Client: The target is an Smr domain-containing protein from Chloroflexota.

Target sequence: MLIESELDLHRLTVDEAIEELELYLYEAFKRRLSLVRINHGKGTGALRQAVHRELRRNSMVKSFRPGGYGEGGVGVTIVEISDK

Starting antibody Fv: VH: DVQLQESGPSLVKPSQTLSLTCSVTGDSITRGWWSWIRKFPGNRLEYMGYVRSDGSAYYNPSLKSRISITRDTSKNQYYLDLNSVTTEDTATYYCANFLGRYWGQGTLVTVSA VL: DIVLTQSPATLSVTPGNSVSLSCRASQSVSFFLHWYQQKSHESPRLLIKYASTLASGIPSRFSGSGSGTDFTLSINSVETEDFGMYFCQQNYDDPPTFGGGTKLEIK

Consultant: All structures and outcomes here are computed by a structure prediction model, and none is measured experimentally.

Client: Numbering sequentially along each chain, what do heavy F98L and light Y50E do?

Consultant: The mutant scores below the starting design, our reference. Heavy L98 still rests against target Y26, and light E50 against target M60, so the contacts offer no clear explanation.

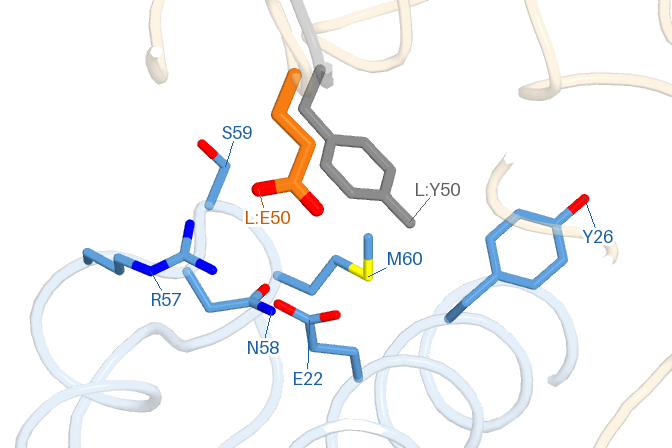
Light Y50E near target E22, Y26 and M60, with the old side chain gray, the new one orange and target residues blue. Dashes in these pictures mark polar contacts in a single prediction; the description keeps to bonds found in a majority of the models.

Client: What about heavy Y102S?

Consultant: It is predicted to be tolerated, and the reference stays. This CDR-H3 tyrosine only grazes target E19, so little seems lost when serine makes no lasting contact.

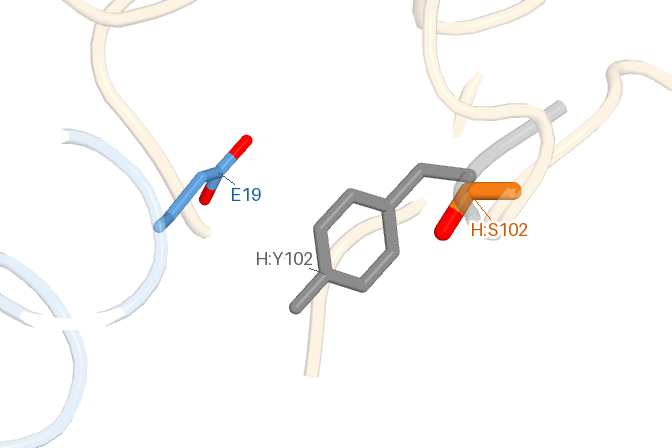
Heavy Y102S beside target E19.

Client: And light Y50P?

Consultant: This is expected to be a weaker binder. The CDR-L2 tyrosine lies against target M60, a contact proline gives up. Since the glutamate mutant also falls behind, the position probably prefers an aromatic ring.

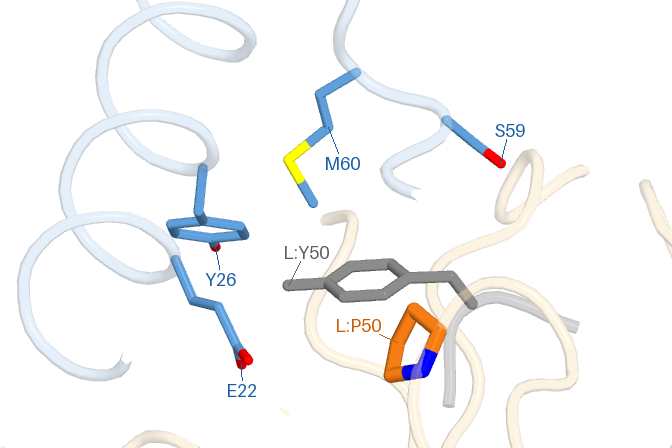
Light Y50P with target Y26, S59 and M60.

Client: How do heavy L99R and light F31R fare?

Consultant: The modelled interface deteriorates. Heavy R99 forms salt bridges with target E19 and E22 but loses leucine's packing on L23. Light R31 keeps target S59 while losing F29 and M60. The new charge pairs apparently fail to repay the lost hydrophobic contact, though either mutation could be responsible.

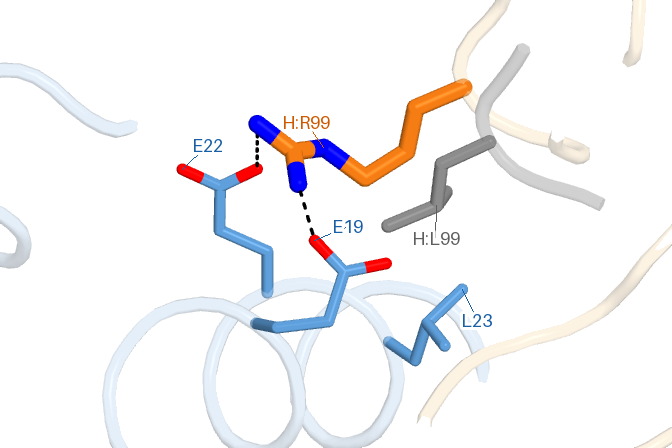
Heavy L99R among target E19, E22 and L23.

Client: Suppose we make light L54T and light Y92K?

Consultant: The mutant scores level with the reference and is not kept. Before and after, position 54 has a backbone hydrogen bond with target R57, and position 92 has one with K30. Such bonds depend little on the side chain, which may explain the tolerance.

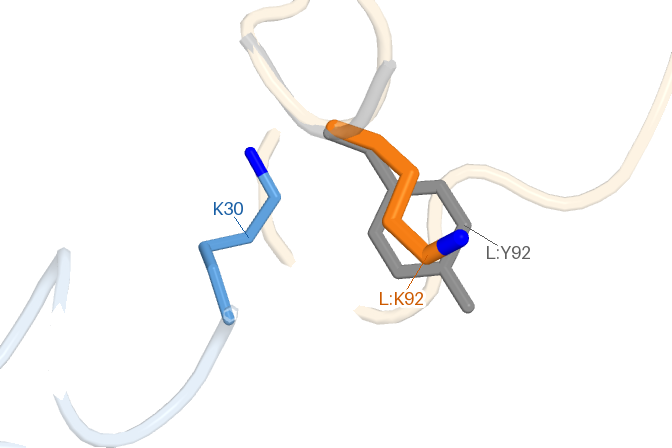
Light Y92K next to target K30.

Client: What happens with heavy G32L?

Consultant: The modelled interface improves, making this the new reference. Glycine in CDR-H1 hardly reaches target L23, whereas leucine packs against both L23 and E19, plausibly filling empty space along the helix. Heavy R31 also shifts its salt bridge from target E16 to E19.

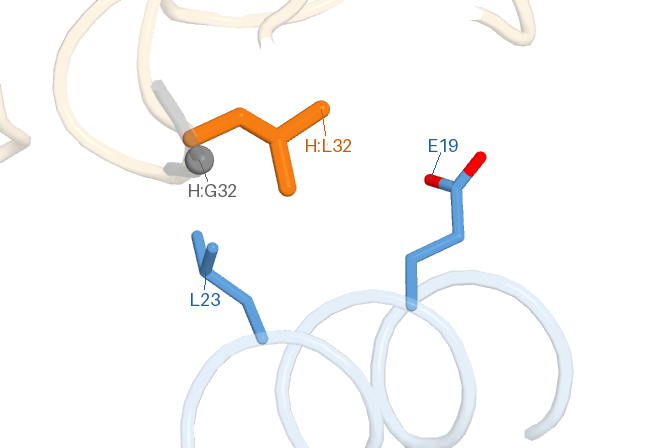
Heavy G32L with target E19 and L23.

Client: And heavy F98L paired with light F31L?

Consultant: The pair is predicted to be tolerated, leaving the reference unchanged. Heavy L98 maintains the packing on target Y26, while light L31 holds S59 but lets go of M60. This hints that light Y50E was the costly partner of F98L earlier, although the background differs.

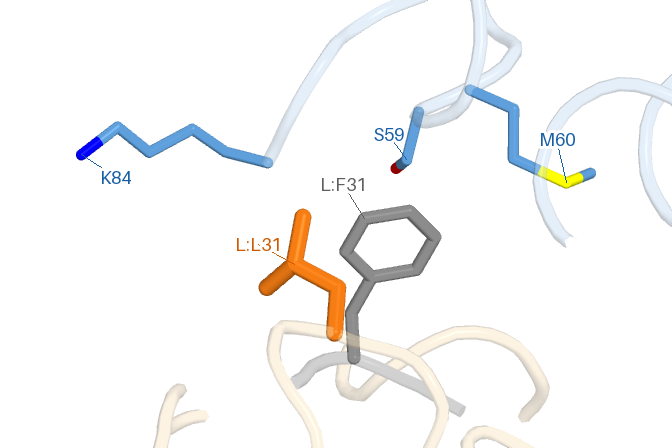
Light F31L near target S59, M60 and K84.

Client: What do heavy R101Y and light L54I bring?

Consultant: They score about even with the reference, which stands. Heavy 101 trades a salt bridge with target E19 for packing and a hydrogen bond with E22, perhaps an even exchange. Either side chain at light 54 only brushes target R57.

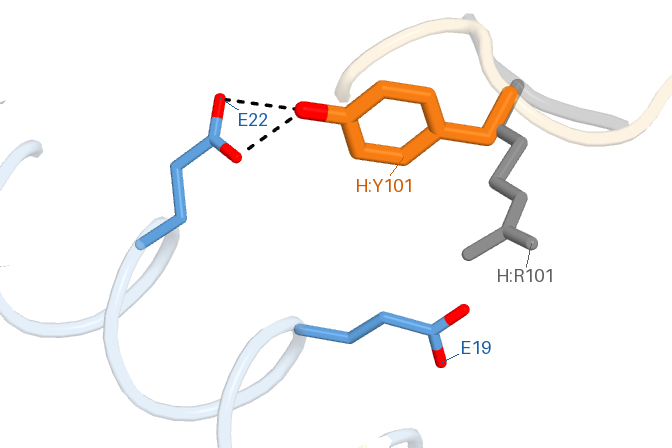
Heavy R101Y beside target E19 and E22.

Client: How about heavy W33V with light F32Y?

Consultant: This is expected to be a much weaker binder. The model cannot place it reliably, so its new contacts are unknown. In the reference, heavy W33 spans target L23, Y26 and E27, and light F32 meets Y26, F29 and M60. Valine may be too small to replace tryptophan, but the added hydroxyl could also matter.

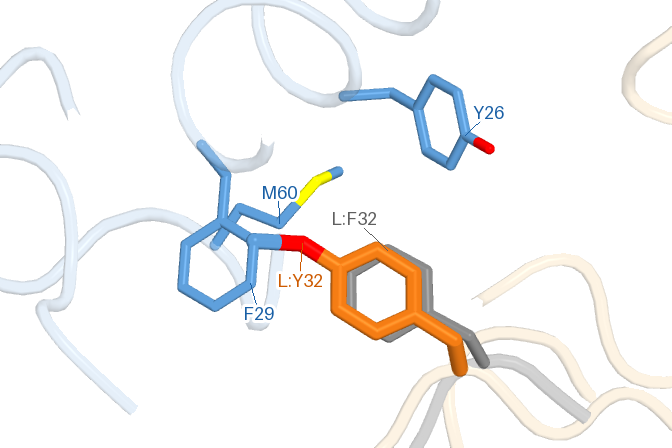
Light F32Y with target Y26, F29 and M60.

Client: And heavy W33L with light N91R?

Consultant: The mutant scores far below the reference. Heavy L33 retains only target L23 of tryptophan's three partners. Light R91 keeps the backbone hydrogen bond with target Y26 but loses asparagine's packing there. Both mutants that shrink W33 suffer badly, suggesting its broad ring matters, though neither isolates it.

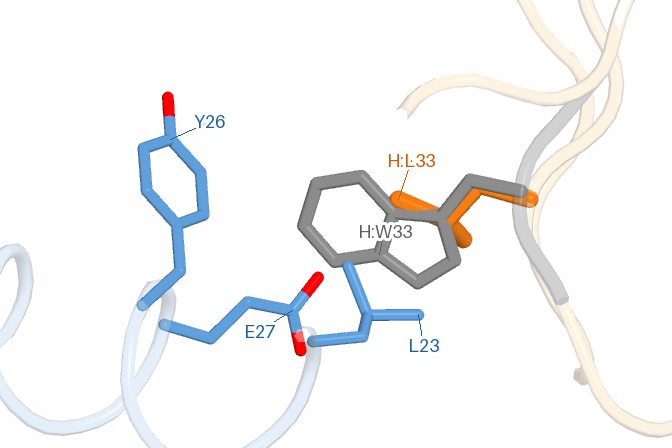
Heavy W33L near target L23, Y26 and E27.

Client: What comes of heavy F98Y and light F32N?

Consultant: They are predicted to be severely damaging. Heavy Y98 stays against target Y26 and adds a hydrogen bond to it. Light N32, however, loses target F29 and scarcely reaches Y26 or M60. A small polar residue probably suits this hydrophobic patch poorly, although Y98 may contribute.

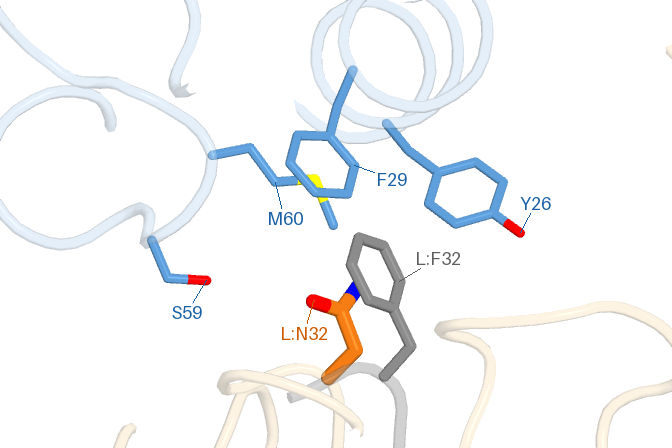
Light F32N with target Y26, F29 and M60.

Client: What about heavy R31P and heavy L32F?

Consultant: Together they give an expected weaker binder. Proline gives up arginine's salt bridges with target E19 and E20 and its hydrogen bond to the E16 backbone. Phenylalanine lies against E16, E19 and E20 but leaves L23. Losing polar partners for this acidic stretch, or the L23 contact, could explain the drop.

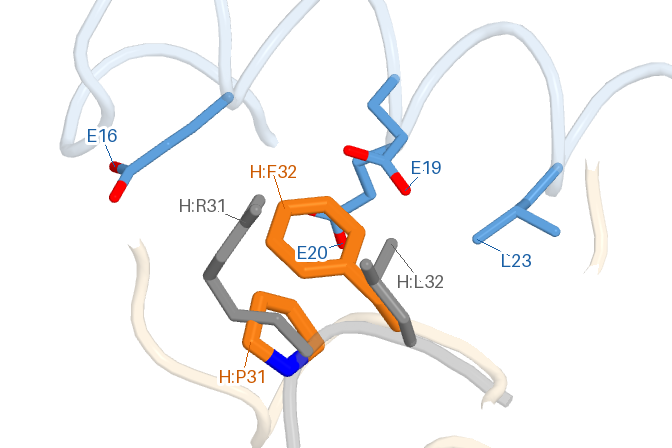
Heavy R31P and L32F along target E16, E19, E20 and L23.

Client: And heavy R31H with heavy L32N?

Consultant: The modelled interface holds steady, so the reference remains. Histidine still packs on target E16 and E20 and hydrogen bonds to E20. Asparagine hydrogen bonds to E19 and stays against L23. Hydrogen bonds can apparently stand in for salt bridges here, and position 32 need not be hydrophobic.

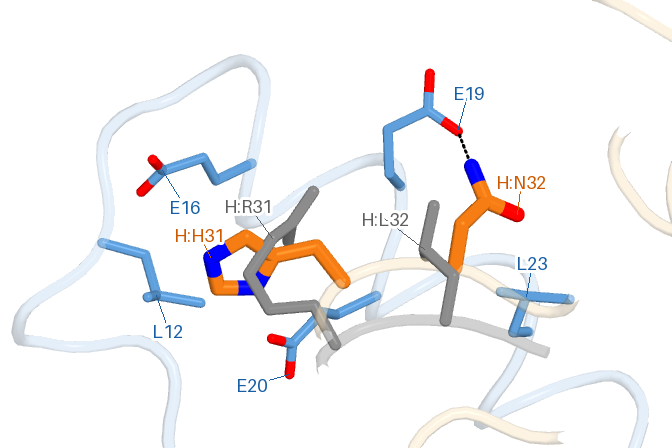
Heavy R31H and L32N along target E16, E19, E20 and L23.

Client: What does light F31Y do alone?

Consultant: It scores much the same and is not adopted. Like leucine, tyrosine keeps target S59 and loses M60, so that M60 contact looks dispensable.

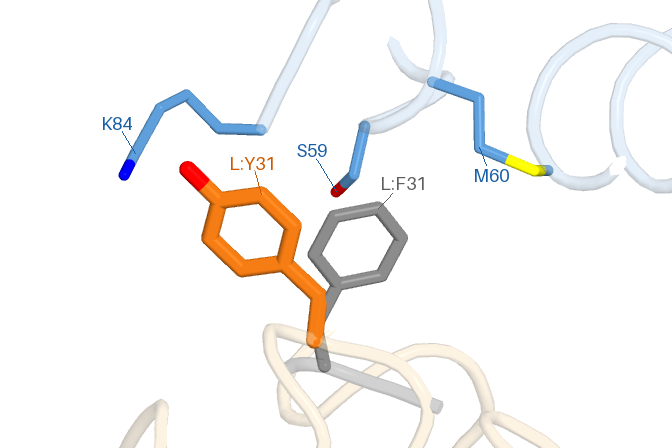
Light F31Y near target S59, M60 and K84.

Client: How do heavy D27G and light S30N compare?

Consultant: They are predicted to be advantageous, and both enter the reference. Glycine removes a negative charge close to target E16 and E19, presumably easing repulsion. Asparagine hydrogen bonds to the backbone of target K84, which serine barely reaches in the preceding reference. Either or both could supply the gain.

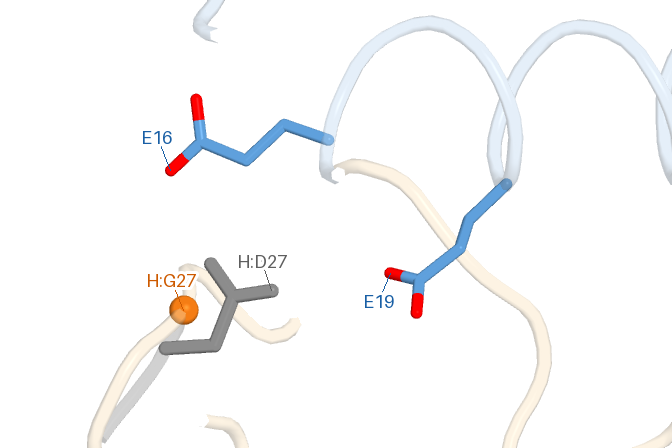
Heavy D27G beside target E16 and E19.

Client: What if heavy L32G and light N30S restore the starting residues?

Consultant: The mutant scores below the reference, so leucine and asparagine stay. Glycine loses the packing on target E19 and L23, serine loses the K84 hydrogen bond, and heavy R31 loses its salt bridge with E20. This fits the earlier gain from G32L, without separating the two reversions.

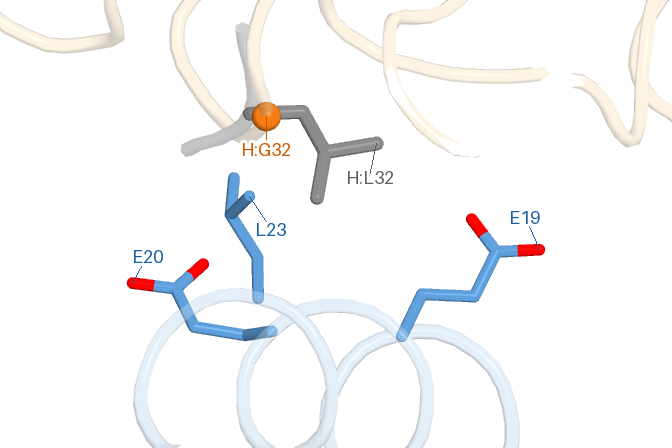
Heavy L32G with target E19, E20 and L23.

Client: And light F32I with light A55E?

Consultant: This is expected to be a stronger binder and becomes the reference. Isoleucine keeps only target F29, shedding Y26, K30 and M60. Glutamate, unlike alanine, just reaches target R57, where opposite charges might help. Elsewhere, heavy R101 gains a salt bridge with target E22, light F31 meets K84, and light Y50 meets S59. The mutated residues' own contacts hardly explain the gain, so the interface may be settling differently.

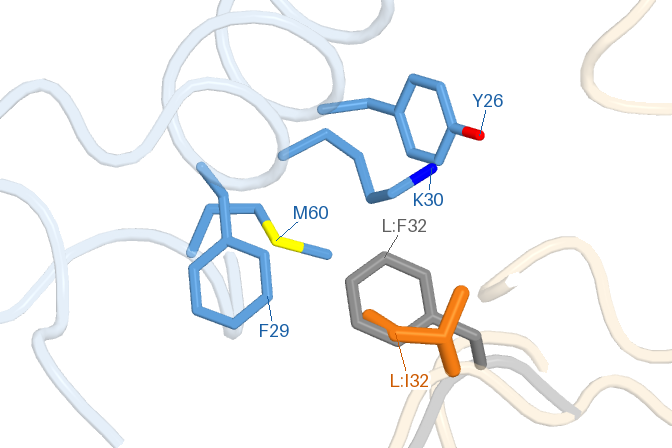
Light F32I with target Y26, F29, K30 and M60.

Client: Which design is best overall?

Consultant: That one, carrying heavy D27G and G32L with light S30N, F32I and A55E. It scores far above the start, and its interface is predicted confidently.

Final design: VH: DVQLQESGPSLVKPSQTLSLTCSVTGGSITRLWWSWIRKFPGNRLEYMGYVRSDGSAYYNPSLKSRISITRDTSKNQYYLDLNSVTTEDTATYYCANFLGRYWGQGTLVTVSA VL: DIVLTQSPATLSVTPGNSVSLSCRASQSVNFILHWYQQKSHESPRLLIKYASTLESGIPSRFSGSGSGTDFTLSINSVETEDFGMYFCQQNYDDPPTFGGGTKLEIK

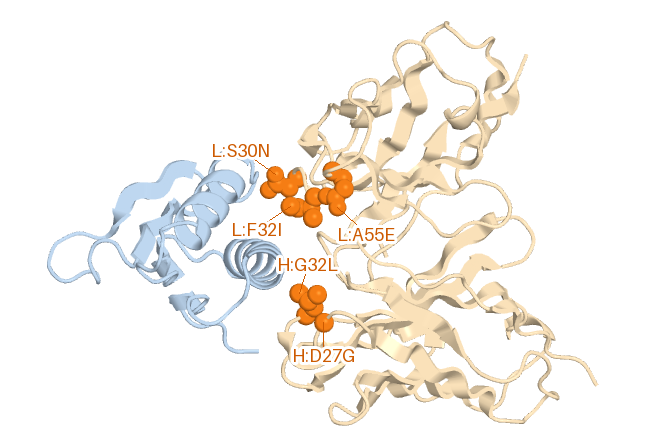
The final complex, with the target pale blue, the binder pale orange and side chains that differ from the start as orange spheres.

Client: What does this target want from a binder?

Consultant: The predictions favor hydrophobic packing on target L23, Y26, F29 and M60, bordered by polar partners for its glutamates.

On the heavy chain, that means W33 across target L23 and E27, L99 against E22 and L23, and phenylalanine or leucine at 98 against Y26. Position 32 favors a medium-sized side chain reaching target E19. Position 31 suits a hydrogen bond donor for E20, and 101 suits arginine or tyrosine.

On the light chain, the favored residues are Y50 against target S59 and M60, N91 against Y26, a nonpolar residue such as isoleucine at 32 against F29, and leucine or an aromatic at 31. N30 and E55 belong to improved pairs, while 54 and 92 tolerate the changes tried.

The predictions argue against replacing light Y50. Less certainly, since these changes come in pairs, they disfavor shrinking heavy W33, making light 32 polar, trading hydrophobic contacts for arginine, and leaving an acidic side chain near target E16 and E19.